# Minibinder variants against an Enterococcus DUF2922 family protein

The surface covered by this minibinder ran along an exposed strand of the target, across part of a helix and onto a loop bearing leucine and phenylalanine side chains. The target was a DUF2922 family protein from Enterococcus. Every complex described here was modeled, and the binding outcomes are predictions drawn from those models, not measurements.

Target sequence: MPETKLLVRFKTEADKIQTWRYNEPDTTKTPAQIKANLEELTTLNLFKKDGIRQFFSVESAEFVTTLETPIF

Starting binder, 81 residues: SQMLRRILRFFEIFYDNGPDKGLVDVEIPAEDSMDDIEGAMKSVSSKASITPRPGGYVTIRIMRDDLERLIKKLRREVAAQ

This is the structural model for those sequences.
């Protein structure tokens, strides 16, 4: 069975990259829909760690699909 | 409160990007708000969980039907403010 993940790279306020990994995302969404939803997360100003915003900007997002085909 | 609206919007985004049914399963960095996020999830589902992962990450798991109930609950609470 194929397994698809959504990988999103956010930049923190301290310019570090943090990754979201989403199992079995909705692959029917358009790139524009995905981007808009993720950018809205950066506007929440909710999630800080040691005073640093964790969702400062969205740097990239990609679908990664893994297919395991049994030989035996 | 403003915090309640932010938490609601977080879950709505979480829901919109997840599968149509079954288990919503996402790995994200641990945040100072994780206890609040976990408390909200557990208010509708005892099976919902936040599990520590290497590198300062957590795995958040909640059934989609439970997440939908949580969102409806939070929307009512926001509307009552």
């Amino acid at each position: 069975m194929p397994e698809t993940k959504l990988l999103v790279r956010f930049k923190t306020e301290a310019d570090k990259i943090q990754t979201w990994r989403y199992n079995e995302p909705d692959t029917t969404k358009t790139p524009a829909q995905i981007k808009a939803n993720l950018e809205e997360l950066t506007t929440l100003n909710l999630f800080k760690k040691d005073g640093i915003r964790q969702f400062f900007s969205v740097e990239s997002a990609e679908f990664v699909t893994t297919l395991e085909t049994p030989i035996f | 409160s403003q915090m309640l609206r932010r938490i609601l919007r977080f879950f709505e985004i979480f829901y919109d990007n997840g599968p149509d049914k079954g288990l919503v399963d996402v790995e994200i960095p641990a945040e100072d708000s994780m206890d609040d996020i976990e408390g909200a999830m557990k208010s509708v589902s005892s099976k919902a969980s936040i599990t520590p992962r290497p590198g300062g990450y957590v795995t958040i798991r909640i059934m989609r039907d439970d997440l939908e109930r949580l969102i409806k609950k939070l929307r009512r609470e926001v509307a009552a403010q």

The binder's first helix lay against target E40, L41, L46 and F47, while its first strand paired with the backbone of target R21 and N23. Each variant was made from, and compared with, the parent sequence, meaning the best design up to that point.

## F14L

Replacing F14 in the binder's first helix with leucine made predicted binding stronger. The phenylalanine had rested against target Y22 and hydrogen-bonded to it through the backbone. Leucine kept both interactions and also reached target W20, so the smaller, branched side chain may have fitted these aromatic residues better. Elsewhere, binder N17 gained a hydrogen bond to target N37, and binder D20 no longer sat near the like charge of target D26. F14L was carried forward.

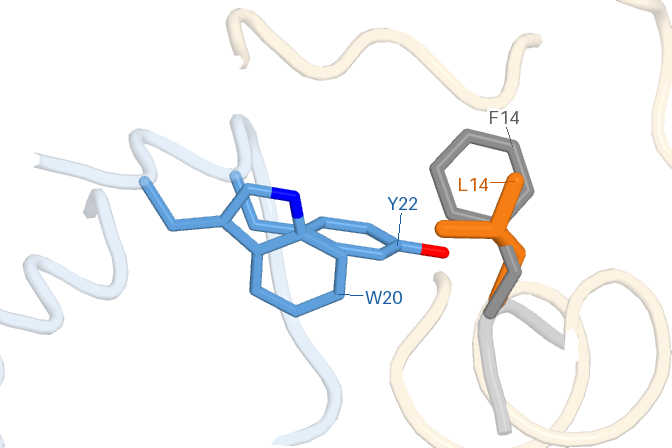
F14L beside target W20 and Y22, with the old side chain in gray, the new one in orange and target residues in blue. Only one of the repeated predictions is pictured each time, with dashes for its possible hydrogen bonds; only those that persist from model to model count as bonds in the text.

## Y57S

The Y57S variant, altered in the binder's third strand, ranked about level with the parent sequence. Tyrosine had hydrogen-bonded to target Q18 and the backbone of target T19, whereas the short serine made no consistent contact. The tyrosine's bonds apparently added little, perhaps because water can satisfy the same groups.

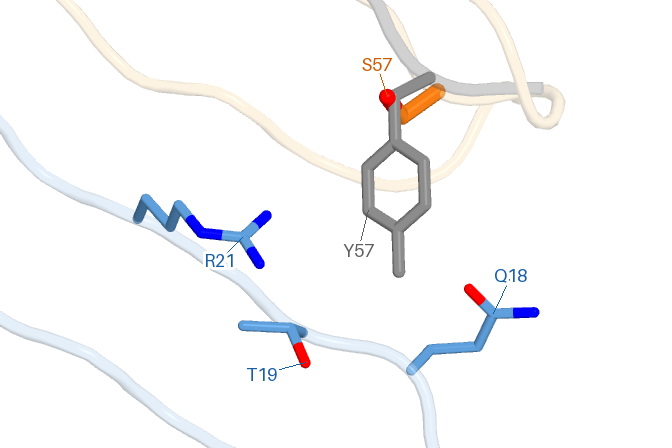
Y57S with target Q18, T19 and R21.

## Y57F

With phenylalanine at binder position 57, computed binding was essentially unchanged. Removing the hydroxyl removed the hydrogen bonds to target Q18 and T19, and the remaining ring only grazed those residues. As with serine, the loss carried no evident cost. The parent sequence kept Y57.

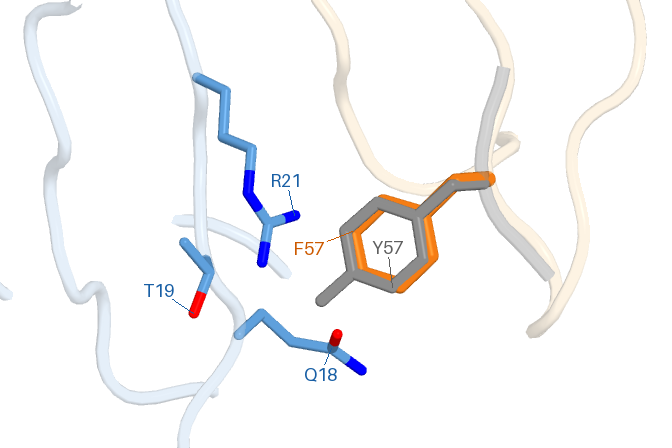
Y57F near target Q18, T19 and R21.

## D25L

D25L, in the binder's first strand, left predicted binding about where it was. Leucine could not reproduce the aspartate's side-chain hydrogen bond to target N23, but it still lay against that residue and kept the bond between the two backbones. Strand pairing uses main-chain atoms, which probably explains the tolerance.

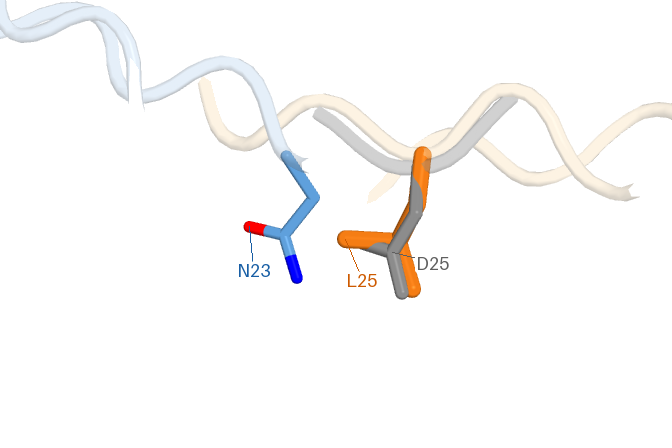
D25L next to target N23.

## F10W

Enlarging F10 in the binder's first helix to tryptophan was computed to be neutral. In the parent sequence, phenylalanine touched target W20, L46 and F47. The indole kept L46 and F47, gave up W20 and reached target L41 and L44. This looked like an exchange of comparable hydrophobic contacts, and F10 stayed.

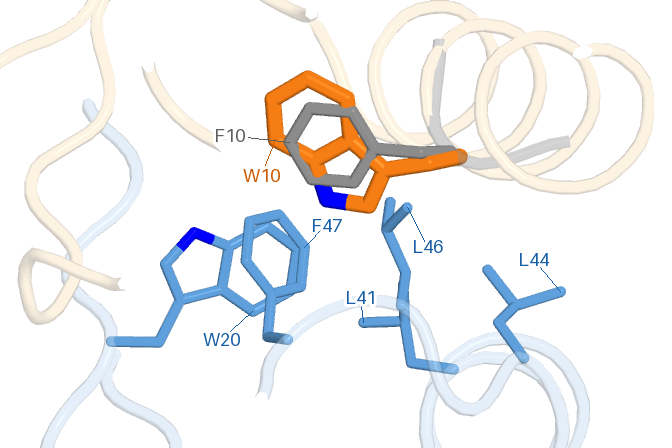
F10W among target W20, L41, L44, L46 and F47.

## D25E

By the model, the binder was about as likely to bind with D25E as without it. Glutamate, one methylene longer than aspartate, preserved the backbone pairing, the side-chain hydrogen bond and the packing with target N23. Taken with D25L, this suggested that the position was insensitive to charge and to modest changes in shape.

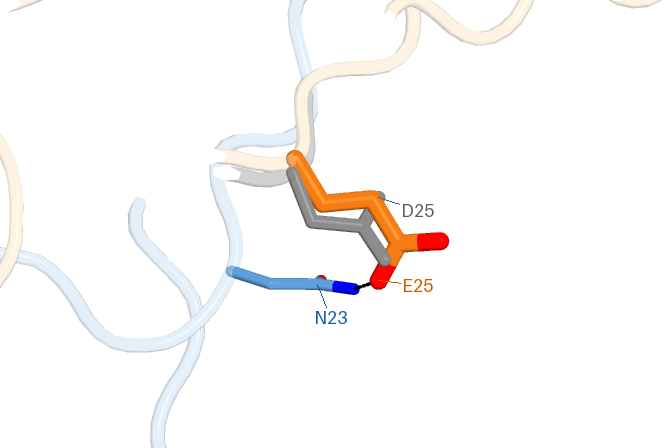
D25E alongside target N23.

## I7V

Trimming I7 in the binder's first helix to valine made no appreciable difference to the ranking. Both β-branched residues leaned on target L46, so the extra carbon of isoleucine seemed dispensable, although binder F10 lost its own contact with L46. The mutation was not kept.

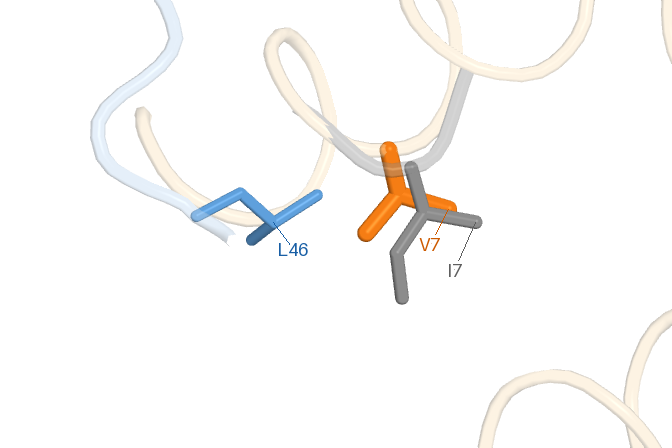
I7V against target L46.

## Y57Q

Computed binding held steady when binder Y57 became glutamine. The amide retained a hydrogen bond to the backbone of target T19 but lost the one to target Q18. Partly preserving the tyrosine's polar contacts thus fared much like removing them.

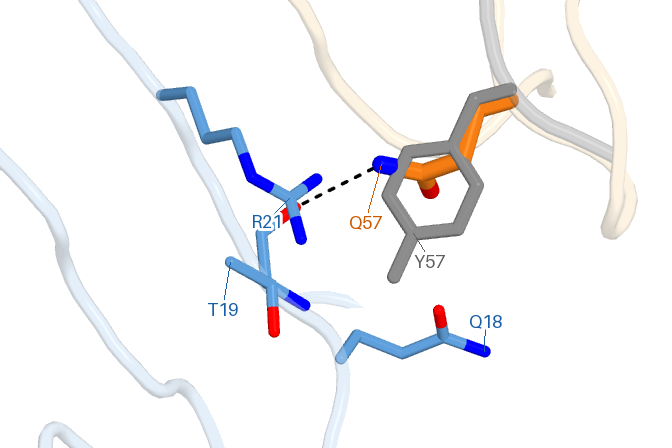
Y57Q shown with target Q18, T19 and R21.

## Y57R

Arginine at binder position 57 also ranked alongside the parent sequence. It hydrogen-bonded to target Q18 and to both the side chain and backbone of target T19, while bringing a positive charge close to target R21. Bonding and repulsion may have offset each other, though the earlier substitutions suggested more simply that this position had little influence.

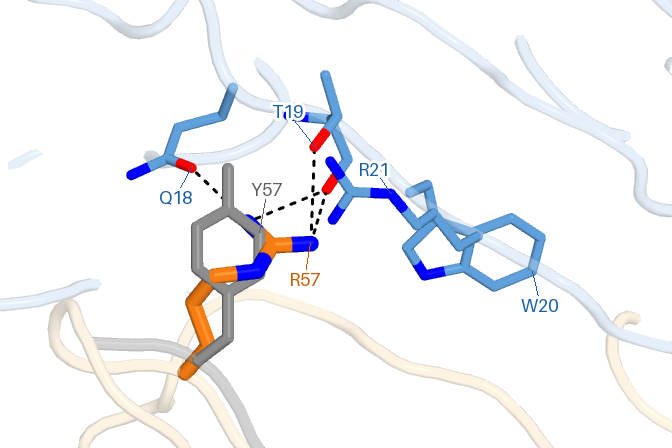
Y57R beside target Q18, T19, W20 and R21.

## E31S

E31S, in the loop after the binder's first strand, made predicted binding far stronger. Glutamate had lain against target F47 and Q54, and serine kept only the F47 contact. Binder I37 now reached target L46, while binder D32 came near the like charge of target D50.

Holding a carboxylate beside a hydrophobic ring can cost it favorable hydration, so a small neutral residue may have let the loop settle more comfortably. The contacts alone did not explain the size of the gain. E31S joined F14L in the parent sequence.

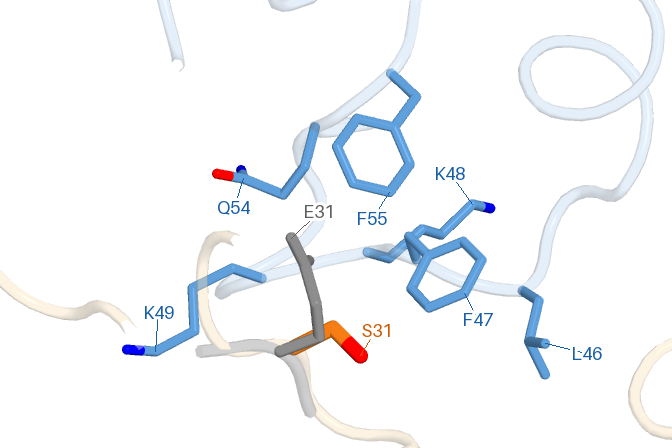
E31S with target L46, F47, K48, K49, Q54 and F55.

## E27A

Alanine in place of E27, in the binder's first strand, had little effect on computed binding. The glutamate's salt bridge with target R21 disappeared, but alanine touched R21 and maintained the backbone pairing with it. Surface salt bridges often yield little net energy because both partners are already well hydrated, which may have applied here. E27 was retained.

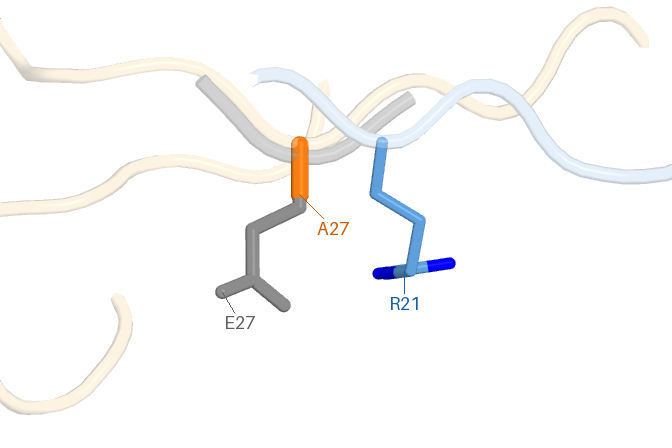
E27A opposite target R21.

## P29H

The P29H mutation, at the end of the binder's first strand, was computed to be neither favorable nor unfavorable. Proline had contacted target Q18 and F55. Histidine stayed against Q18 and exchanged the F55 contact for a hydrogen bond to target Q54, while binder I37 lost touch with target L46. The polar gain may have balanced the lost packing, and the parent sequence stood.

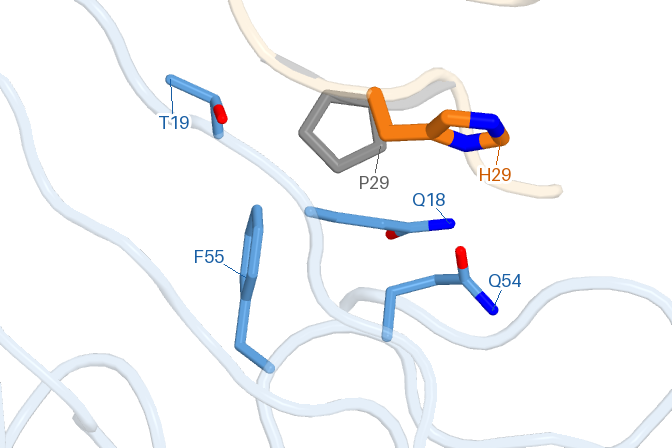
P29H near target Q18, T19, Q54 and F55.

## I37N

Computed binding went down when I37, in the binder's second helix, became asparagine. Isoleucine had covered target L46 and F47, whereas the asparagine only brushed F47. Binder R6 also lost its hold on target N45, and binder D32 lost a hydrogen bond to the backbone of target D50. A polar amide is a poor partner for leucine and phenylalanine, and it seems to have loosened the fit along this target loop. Isoleucine was kept.

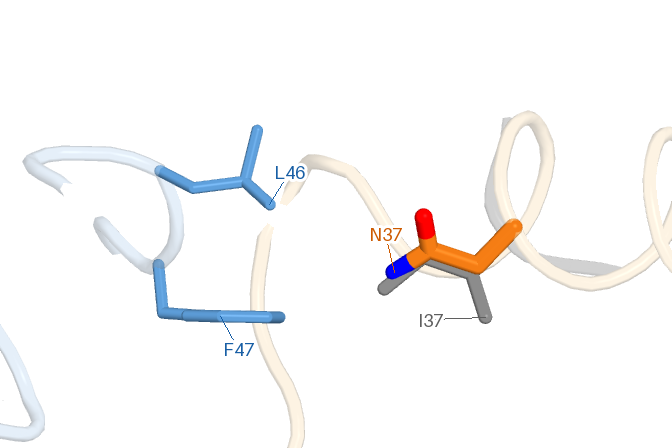
Binder mutation I37N facing target L46 and F47.

## N17Y

N17Y, at the end of the binder's first helix, ranked about the same as the parent sequence. Asparagine had touched target Y22 and made a main-chain hydrogen bond with target D26. Tyrosine preserved both, spread across target L6, W20, I34, N37 and L38, and hydrogen-bonded to the backbone of I34. The broader contact brought no predicted benefit, possibly because accommodating the large ring and its hydroxyl had a cost of its own.

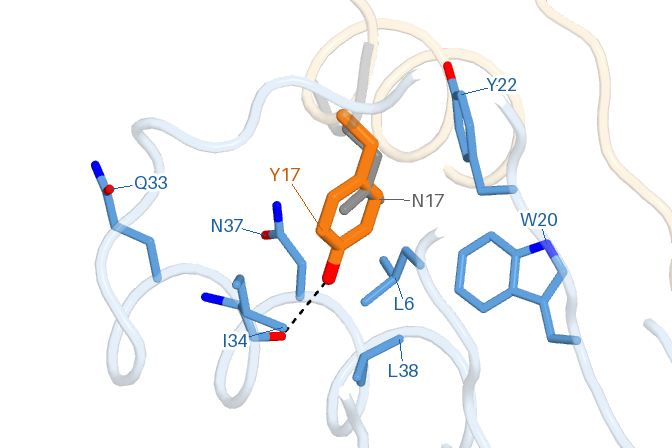
N17Y among target L6, W20, Y22, I34, N37 and L38.

## N17L

Leucine at binder position 17 made the design much more likely to bind, by the model. It kept the asparagine's contact with target Y22 and main-chain bond with target D26, and added packing against target L6, W20 and N37. Binder M3, at the other end of the helix, lost contact with target L46.

This largely nonpolar site plausibly suited a hydrocarbon side chain better than an amide. Tyrosine had reached the same residues and more without a gain, so size and shape appeared to matter as well. N17L entered the parent sequence.

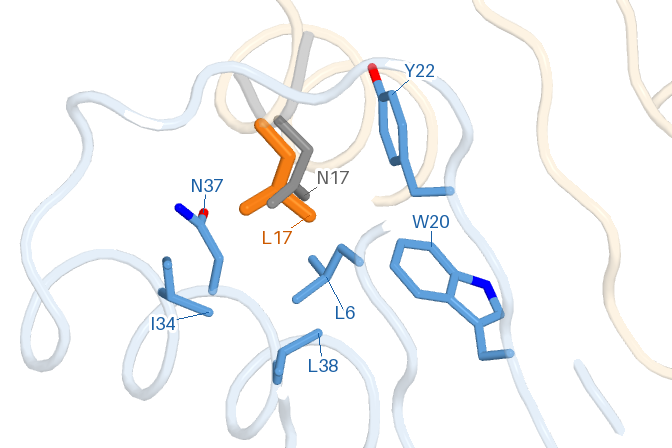
N17L among target L6, W20, Y22, I34, N37 and L38.

## V24S

Predicted binding was much the same after V24S in the binder's first strand. Valine had only skimmed target Y22, while serine sat against it and formed a hydrogen bond. That bond may merely have replaced bonds to water, and the mutation was not carried forward.

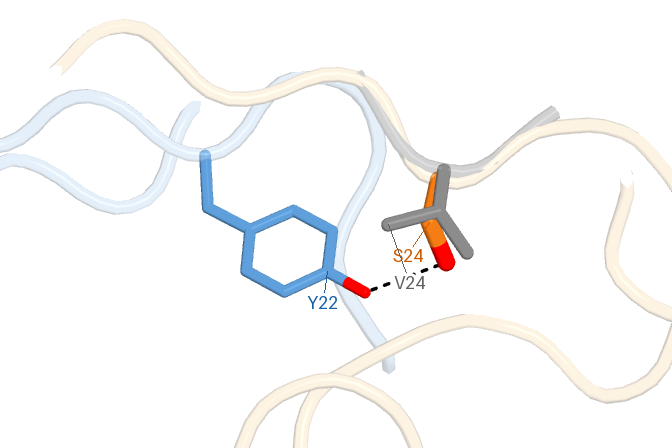
V24S next to target Y22.

## I28Q

The I28Q variant, changed further along the binder's first strand, ranked higher than the parent sequence. Isoleucine had rested on target W20 and F55. Glutamine maintained both contacts and added a hydrogen bond to W20. Binder V24 also settled against target Y22, and binder Y57 gained a hydrogen bond to target T19.

Tryptophan is mostly hydrophobic but carries a ring NH. Glutamine probably suited it by offering methylene groups for packing together with an amide for hydrogen bonding. I28Q was adopted.

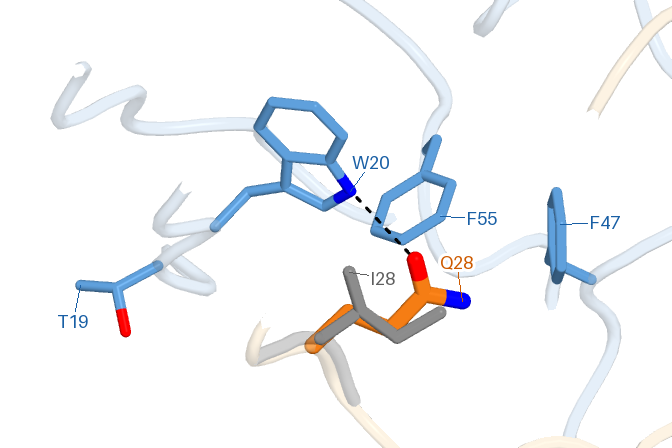
I28Q with target T19, W20, F47 and F55.

## Y57R with E31S, N17L and I28Q present

On the updated parent sequence, Y57R again left computed binding about level. Arginine kept the tyrosine's hydrogen bonds to the side chain and backbone of target T19 but lost the one to target Q18. The intervening mutations had apparently not made this position more influential, and tyrosine remained.

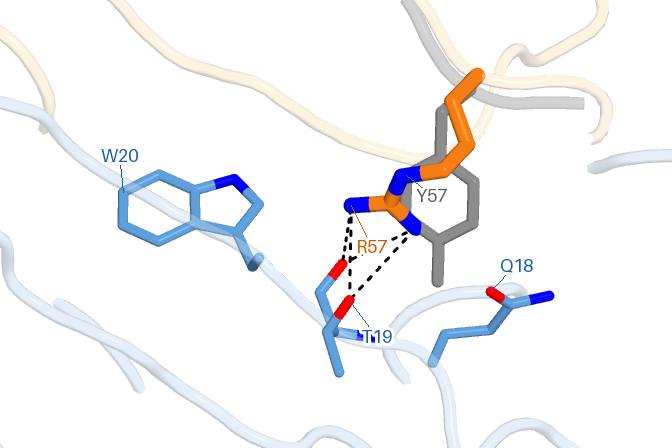
Y57R alongside target Q18, T19 and W20.

## P19A

Changing P19 to alanine, in the loop after the binder's first helix, did not noticeably move the ranking. Proline had lain against target P25 and D26. Alanine gave up that packing and formed a main-chain hydrogen bond with target E24, perhaps through the backbone NH that proline lacks. The trade appeared even, and P19 stayed.

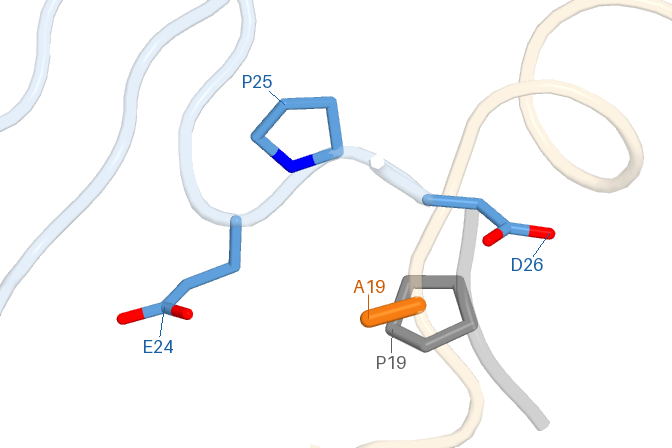
P19A beside target E24, P25 and D26.

## F14L, N17L, I28Q and E31S together

The best design overall carried F14L, N17L, I28Q and E31S. Its predicted binding was far stronger than that of the starting binder, and its interface was modeled with confidence.

Final binder: SQMLRRILRFFEILYDLGPDKGLVDVEQPASDSMDDIEGAMKSVSSKASITPRPGGYVTIRIMRDDLERLIKKLRREVAAQ

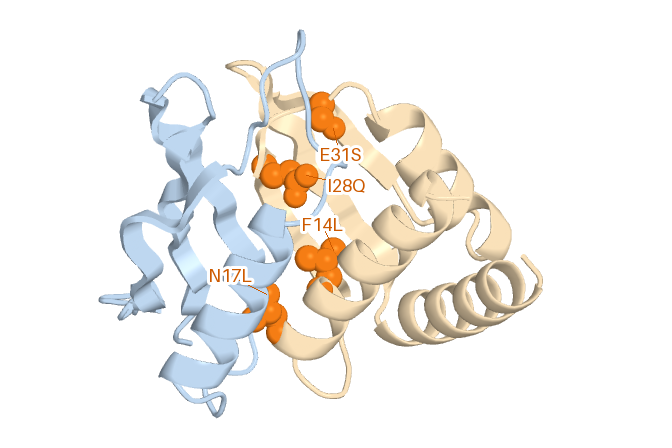
The whole final complex, with the target in pale blue, the binder in pale orange and the side chains that differ from the start as orange spheres.

## What the predictions favor against this target

The predictions favor medium-sized aliphatic side chains against target W20 and Y22, supplied by leucines at binder positions 14 and 17. The larger F14 ranked below leucine, and Y17 did no better than asparagine, so extra aromatic bulk is not rewarded there. At binder position 28 they favor glutamine, which can both pack against target W20 and hydrogen-bond to it.

Around target L46 and F47, the models favor hydrophobic cover from binder I37, with a small, uncharged serine at position 31. Binder positions 7 and 10 also cover this patch and tolerated the nonpolar replacements tried. The choices to avoid are glutamate at binder position 31 and asparagine at 17 or 37, each of which sets a strongly polar group beside nonpolar target surface.

Binder positions 25 and 27 pair with the backbone of target N23 and R21, and that pairing survived every substitution tried there. Side-chain changes at these positions, or at binder 19, 24, 29 and 57, made little predicted difference, even when they added or removed hydrogen bonds. The predictions therefore favor keeping the strand pairing while matching side-chain size and polarity to the two hydrophobic patches.